A methionine on the face of a short helix marks this site on a subtilisin inhibitor domain-containing protein from Actinophytocola. A valine and a histidine lie beside it, with charged side chains and loops around the edge. The binder was a helical miniprotein of 63 residues. Every structure and outcome described here came from computational prediction, and none from experiment.

Target sequence: MNLTRIGGALLAAALPFAVTGVASASTSTSLTLTLSSPDGVEEVVELECDPPGGSHPNAKSACVELHMAQGDFDKLADHQPSASCTMEYRPLTAEARGTWHGNPADWRHEFGNDCTLRAATGSVFRF

Starting binder sequence: DKKEELEKEYNYYKSYTGDYAARYLTYEELEEYKKKFGFSDEKYKNLKKAKYYYDEIKKLEKQ

Structure prediction before any mutation:
Amino acid sequence: MNLTRIGGALLAAALPFAVTGVASASTSTSLTLTLSSPDGVEEVVELECDPPGGSHPNAKSACVELHMAQGDFDKLADHQPSASCTMEYRPLTAEARGTWHGNPADWRHEFGNDCTLRAATGSVFRF
Amino acid sequence: DKKEELEKEYNYYKSYTGDYAARYLTYEELEEYKKKFGFSDEKYKNLKKAKYYYDEIKKLEKQ
């Protein structure tokens, strides 16, 4: 249903690669990662992946794990070792905002405690 | 062209494994990641090959 946005069949045939080729060497990843508690922001780091860097103390590990999840923060848990966590409620909110391989990234999730956060996000929110 | 041949080999092996770890991890780190994430022996072997060719390409670019 997006033929109009893609420029229709006639227009798309004219410039398919020149326009869509701007999928662009902008493969950069630059994310601001934030951990918050109910009392406010606790920690903020910058994560870069191409090459790994920023202020993130575990940037290489975070970038590998995020690439294994194909940039989907909800799928980070699929690649983590199993963990057993207490039921203690000391909530933390994890947030990621910025650019993943040139595309906007905006993700937020509340976790019941630090253990469940680490089990779900691995190295990405280990700062 | 030697660089072109190395790029063909890199692209071949990365197509089975993905490329990020091959580009940015050392061989030691790659072994640690095999253990941590349970990579199959086949995936690990192909990652090491992709890394070898990536590193050779980078050596040529630094001459």

In the starting model, binder Tyr20, on the second helix, lay against target Cys49, Cys63, Val64 and His67 and hydrogen bonded to the Cys49 backbone. Nearby, Arg23 paired with the target's Asp50, Tyr24 rested on its Pro51 and Pro52, and Leu25 touched its Lys60 and Val64. The binder's third helix supplied salt bridges from Glu29 to target Lys60 and from Lys36 to target Glu65, while Tyr33 covered the target's Val64, and Phe37 and Phe39 met its Met68.

The first round introduced T17P, and the modelled interaction became much stronger. Thr17, early in the binder's second helix, had made no lasting contact, whereas proline packed against target Met68. Proline is well tolerated in the first turn of a helix, and it probably offered both a rigid backbone and a nonpolar surface for the methionine. Binder Tyr16 also reached target Gln70, Tyr24 gained a hydrogen bond to target Asp50, and Lys36 exchanged its salt bridge with target Glu65 for packing. This variant became the current lead.

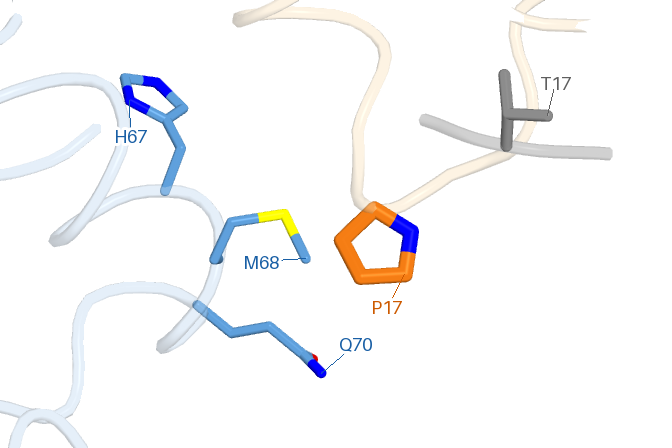
T17P near target His67, Met68 and Gln70, with the old binder laid onto the new pose, the old side chain in gray, the new one in orange and target residues in blue. Each close-up shows one of several predicted models, with close polar atoms joined by dashes; some don't hold up in repeat predictions, and the text doesn't count them.

Y16L+Y20M+R23P left the binder far less likely to bind, by the model, and no reliable pose emerged. These mutations removed the hydroxyl groups that had bonded to the target's Gln70 and Cys49 backbone, along with the charge that had paired with its Asp50. They also put a proline further along the second helix, where it could disrupt the fold. The damage could not be assigned to any one change.

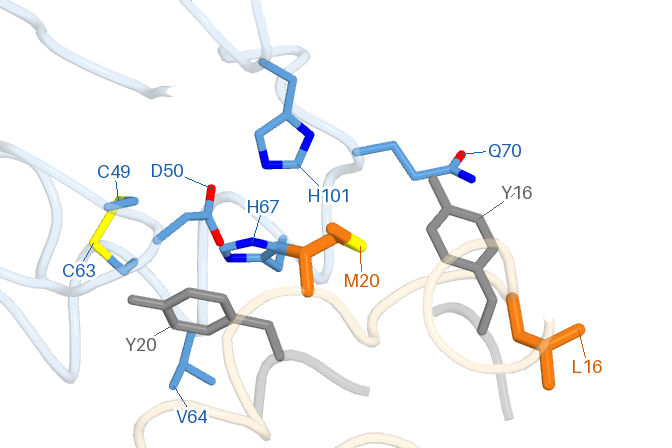
Y20M and Y16L, shown with target Cys49, Asp50, Cys63, Val64, His67, Gln70 and His101.

With P17V+A22S+E56K, the modelled interaction weakened greatly. Valine did not keep the proline's contact with target Met68, and binder Tyr16 left target Gln70. Binder positions 22 and 56 made no consistent contact before or after, so losing the proline was the likeliest cause, although effects on the binder's own helices could not be excluded.

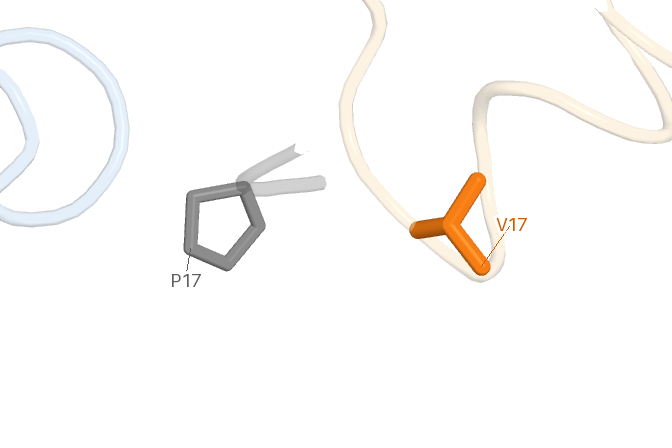
P17V, with the old binder laid onto the new pose and no target residue close enough to draw.

K36M weakened the predicted interaction. In the current lead, Lys36 lay along target Glu65 and hydrogen bonded to the target's Gln80 and His79 backbone. Methionine only grazed Glu65 and His79. It has a similar reach but no side-chain hydrogen bond donor, which suggested that the polar tip mattered here.

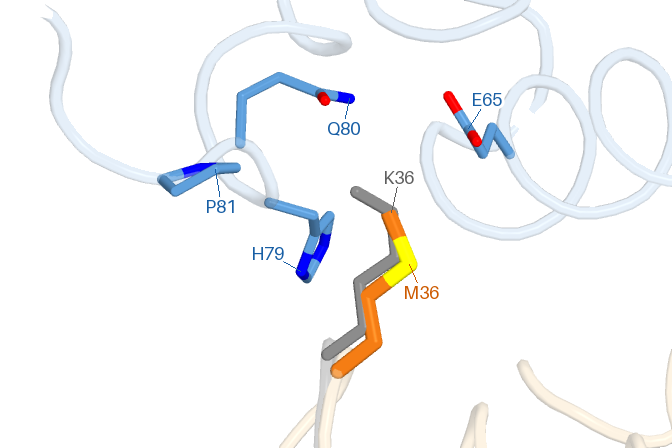
K36M beside target Glu65, His79, Gln80 and Pro81.

The next round, R23K+E29Y+F37Q, made binding much less likely by the model, which could not place the binder with confidence. The mutations altered the partner of target Asp50, removed the charge facing target Lys60, and put a polar amide where phenylalanine had covered target Val64, Glu65, Met68 and His79. Their separate effects were unresolved.

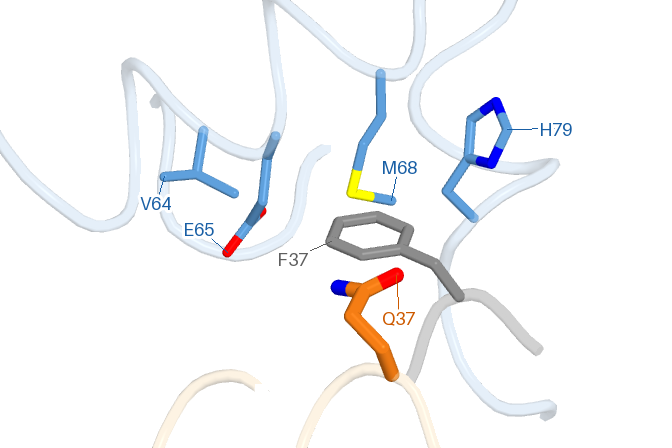
F37Q with target Val64, Glu65, Met68 and His79.

A21L gave a weaker modelled interaction. Ala21, on the binder's second helix, had touched target Val64, and leucine reached Met68 as well. Binder Tyr16 and Pro17 picked up contacts with target His67, but Lys36 lost its hold on target Glu65, His79 and Gln80. The added bulk may have shifted the binder, trading polar bonds on one side for packing on the other.

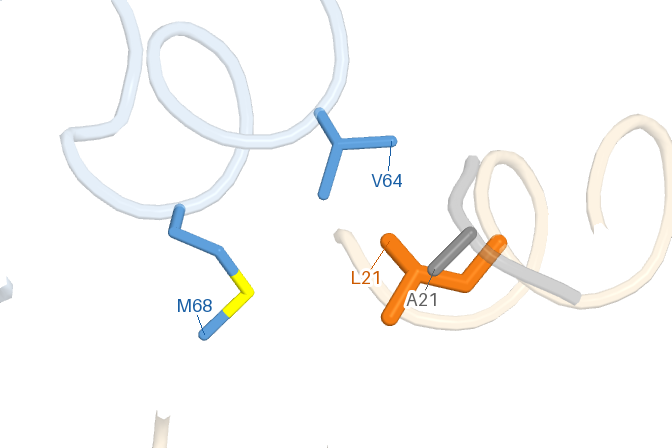
A21L against target Val64 and Met68.

After Y33W, the model judged the binder much less likely to bind. Tyr33 had packed on target Val64 and hydrogen bonded to target Ser61. Tryptophan spread across Ser61, Val64 and Glu65 without making that bond, and binder Lys36 again lost its contacts with the target's Glu65, His79 and Gln80. The larger ring plausibly crowded this neighbour, one helical turn away.

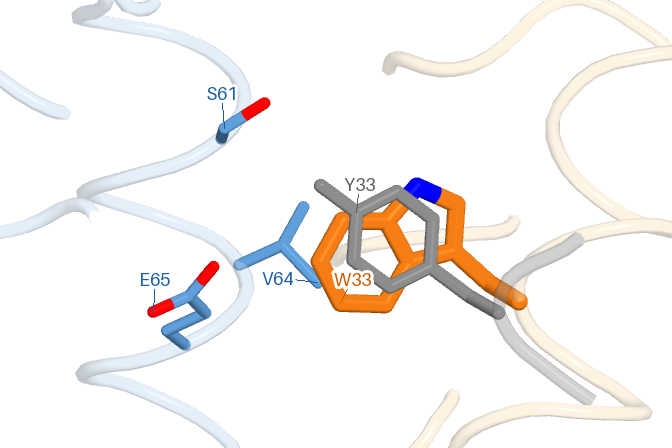
Y33W with target Ser61, Val64 and Glu65.

A21W made the modelled interaction far weaker. Like leucine, tryptophan touched target Val64 and Met68 and was accompanied by new contacts from binder Tyr16 and Pro17 to target His67. Binder Lys36 lost its bond to the target's His79 backbone. Those changes alone did not explain the size of the decline, but the trend from alanine to leucine to tryptophan suggested a tight space.

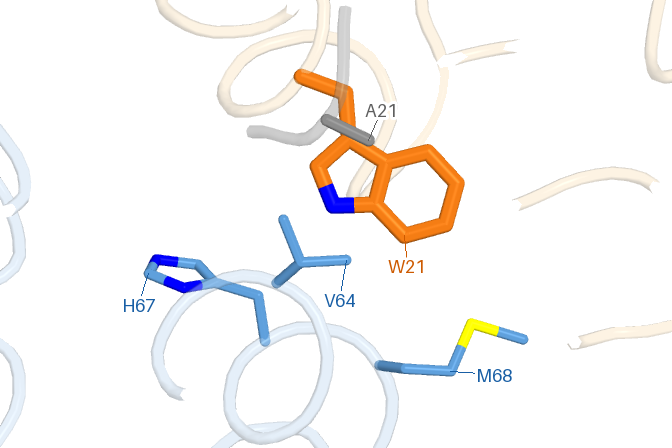
A21W near target Val64, His67 and Met68.

Under P17A, the predicted likelihood of binding fell steeply. Alanine made no lasting contact where proline had met target Met68. Binder Tyr24 stopped packing on target Asp50, and Lys36 returned to its salt bridge with target Glu65 while losing the His79 bond. Since threonine, valine and alanine all lacked a steady contact here, the benefit appeared to depend on proline's ring.

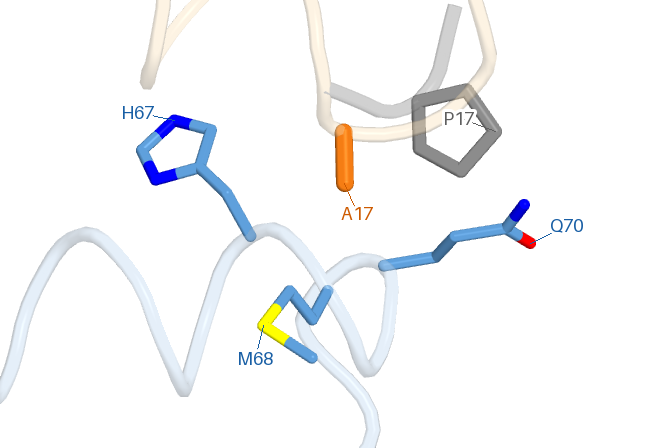
P17A with target His67, Met68 and Gln70.

Y20R+E29T+F37M also made binding far less likely in the model and yielded no dependable pose. Arginine put a charge where tyrosine had fitted against the target's largely nonpolar Cys49, Cys63 and Val64. Threonine could not form the salt bridge to target Lys60, and methionine replaced the ring over target Met68. Any of these might have contributed.

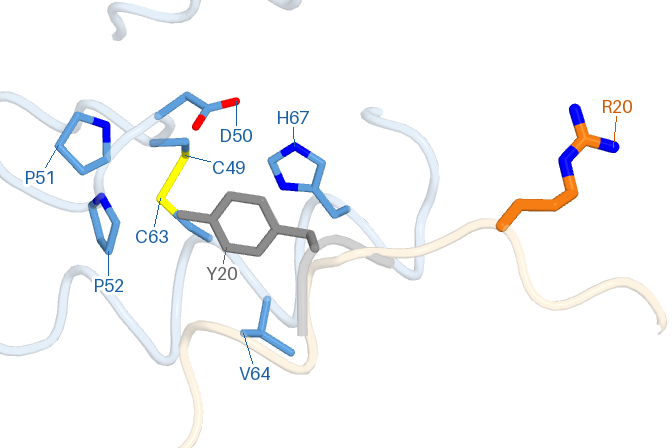
Y20R, with the variant laid onto the earlier design's pose, among target Cys49, Asp50, Pro51, Pro52, Cys63, Val64 and His67.

On its own, R23K weakened the modelled interaction sharply. Arg23 had formed a salt bridge with target Asp50, but lysine made no steady contact despite carrying the same charge. Across the interface, binder Lys36 also let go of target Glu65, His79 and Gln80. Arginine's longer reach and broad guanidinium group probably suited the aspartate better.

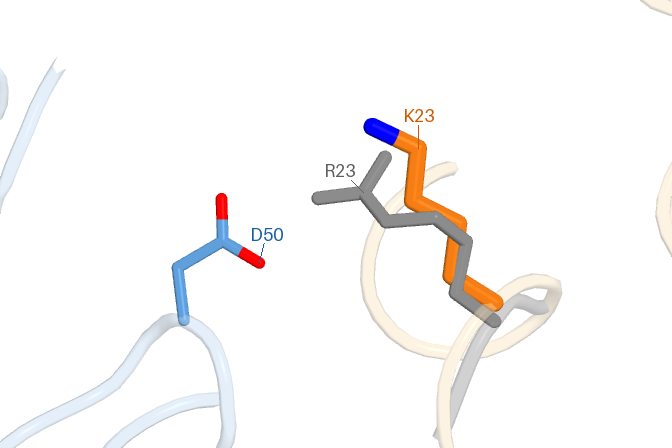
R23K opposite target Asp50.

K36R+F37A+F39M strengthened the modelled interaction. Arg36 packed on target Glu65 and Met68, formed a salt bridge with Glu65, and hydrogen bonded to target His79, with backbone atoms on both sides taking part. Ala37 kept only the Met68 contact from phenylalanine's broad footprint, and Met39, in a binder loop, no longer touched the target consistently. Binder Pro17 moved from target Met68 to His67 and Gln70, Tyr16 reached target His101, and Tyr33 lost its bond to target Ser61. Removing the rings may have made room for the arginine, but the gain belonged to the three mutations together. They were carried forward in the current lead.

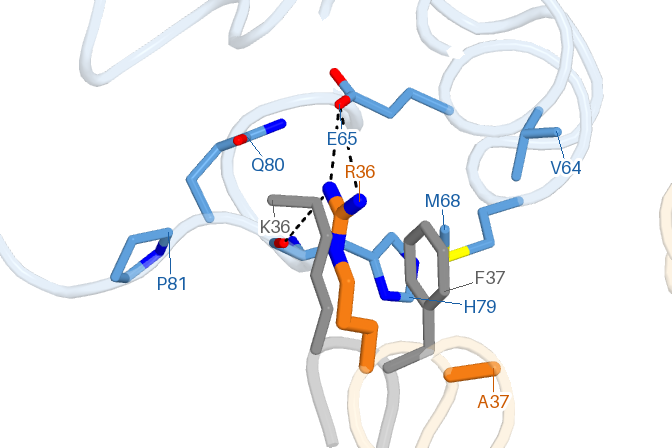
K36R and F37A with target Val64, Glu65, Met68, His79, Gln80 and Pro81.

R36M made the binder less likely to bind, by the model. Methionine preserved the packing on target Glu65 and Met68, but the salt bridge and the hydrogen bonds to target His79 disappeared, and binder Pro17 left target Gln70. As with K36M, a nonpolar chain seemed a poor substitute for one ending in a positively charged donor.

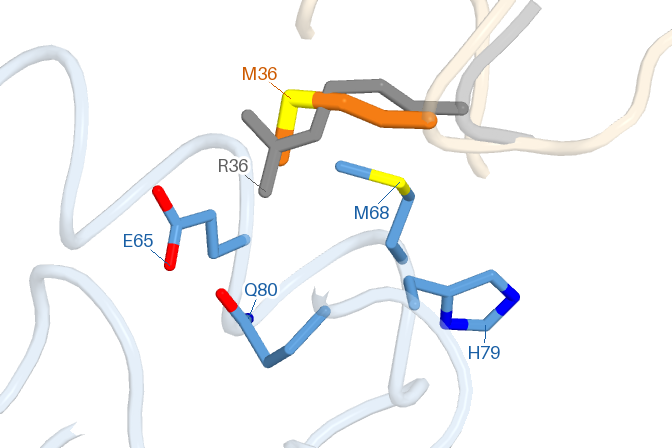
R36M beside target Glu65, Met68, His79 and Gln80.

The combination A21L+A37F+N46R produced a weaker predicted interaction. Ala21 had no steady contact in the current lead, and leucine reached target Val64 and Met68. The restored Phe37 covered target Val64, Met68 and His79, while binder position 46 stayed out of the interface. Binder Tyr33 and Arg36 both lost contact with Met68, although Arg36 gained a bond to target Gln80. The larger side chains may have displaced existing packing.

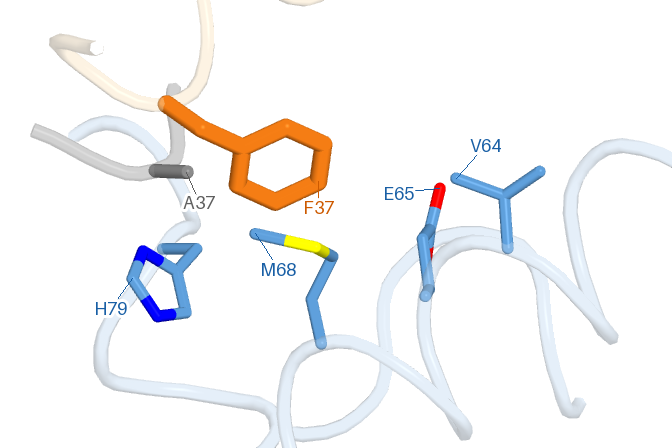
A37F with target Val64, Glu65, Met68 and His79.

When A21L was made alone in the current lead, the modelled interaction became much weaker. Leucine again met target Val64 and Met68, but binder Arg36 lost both its packing and its salt bridge with target Glu65, and Tyr16 left target His101. Every enlargement at binder position 21 had coincided with lost contacts at position 36, consistent with a wedge that disturbed the fit.

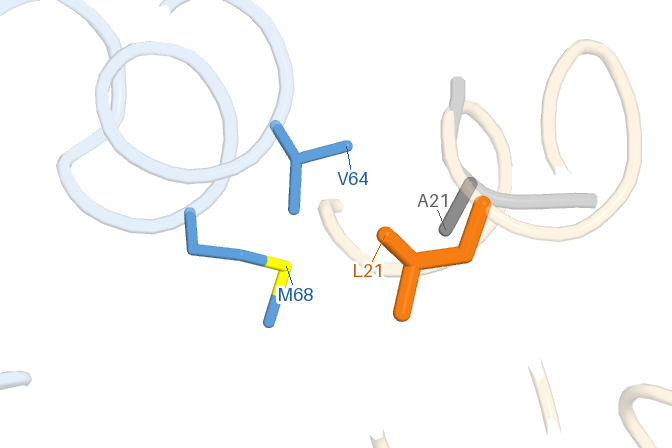
A21L in the Arg36 binder, shown with target Val64 and Met68.

With E29K, the binder was far less likely to bind, according to the model. Glu29 had paired with target Lys60, whereas lysine made no lasting contact and presumably faced repulsion from the like charge. The effect spread to binder Arg23 and Tyr24, which lost their salt bridge and hydrogen bond to target Asp50.

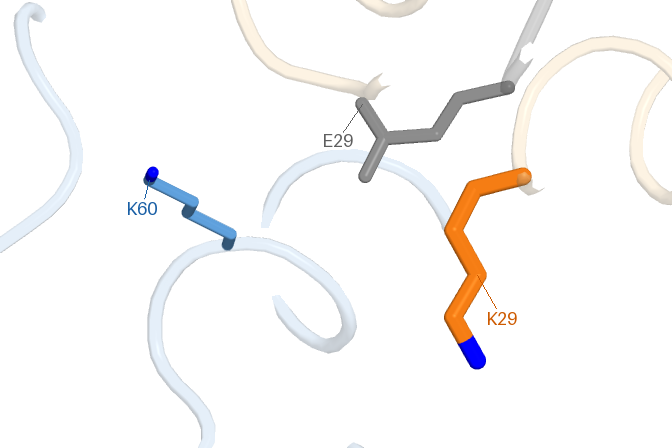
E29K opposite target Lys60.

The best design overall therefore carried T17P+K36R+F37A+F39M. Its interface was predicted with confidence, and its modelled interaction was much stronger than that of the starting binder.

Final binder sequence: DKKEELEKEYNYYKSYPGDYAARYLTYEELEEYKKRAGMSDEKYKNLKKAKYYYDEIKKLEKQ

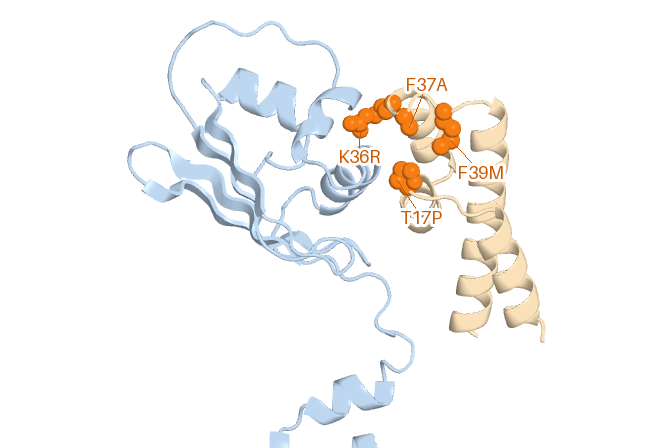
The final complex, with the target in pale blue, the binder in pale orange and the side chains that differ from the start as orange spheres.

For this target, the predictions favored a close-fitting nonpolar centre held by charged residues around its edge. At the centre, they favored proline at binder position 17, beside target His67, Met68 and Gln70, a small alanine at 21, and tyrosine over tryptophan at 33, on target Val64. Tyr20 bridged the target's Cys49 loop and helix, though it was never changed alone, and Tyr16, Tyr24 and Leu25 completed the packing. At the edge, the predictions favored arginine at 23 for target Asp50, glutamate at 29 for target Lys60, and a long, positively charged donor at 36 for target Glu65 and His79, best as arginine accompanied by Ala37 and Met39. They disfavored replacing the proline, adding bulk near target Val64 and Met68, removing the charge at 36, reversing it at 29, and treating lysine as equivalent to arginine at 23.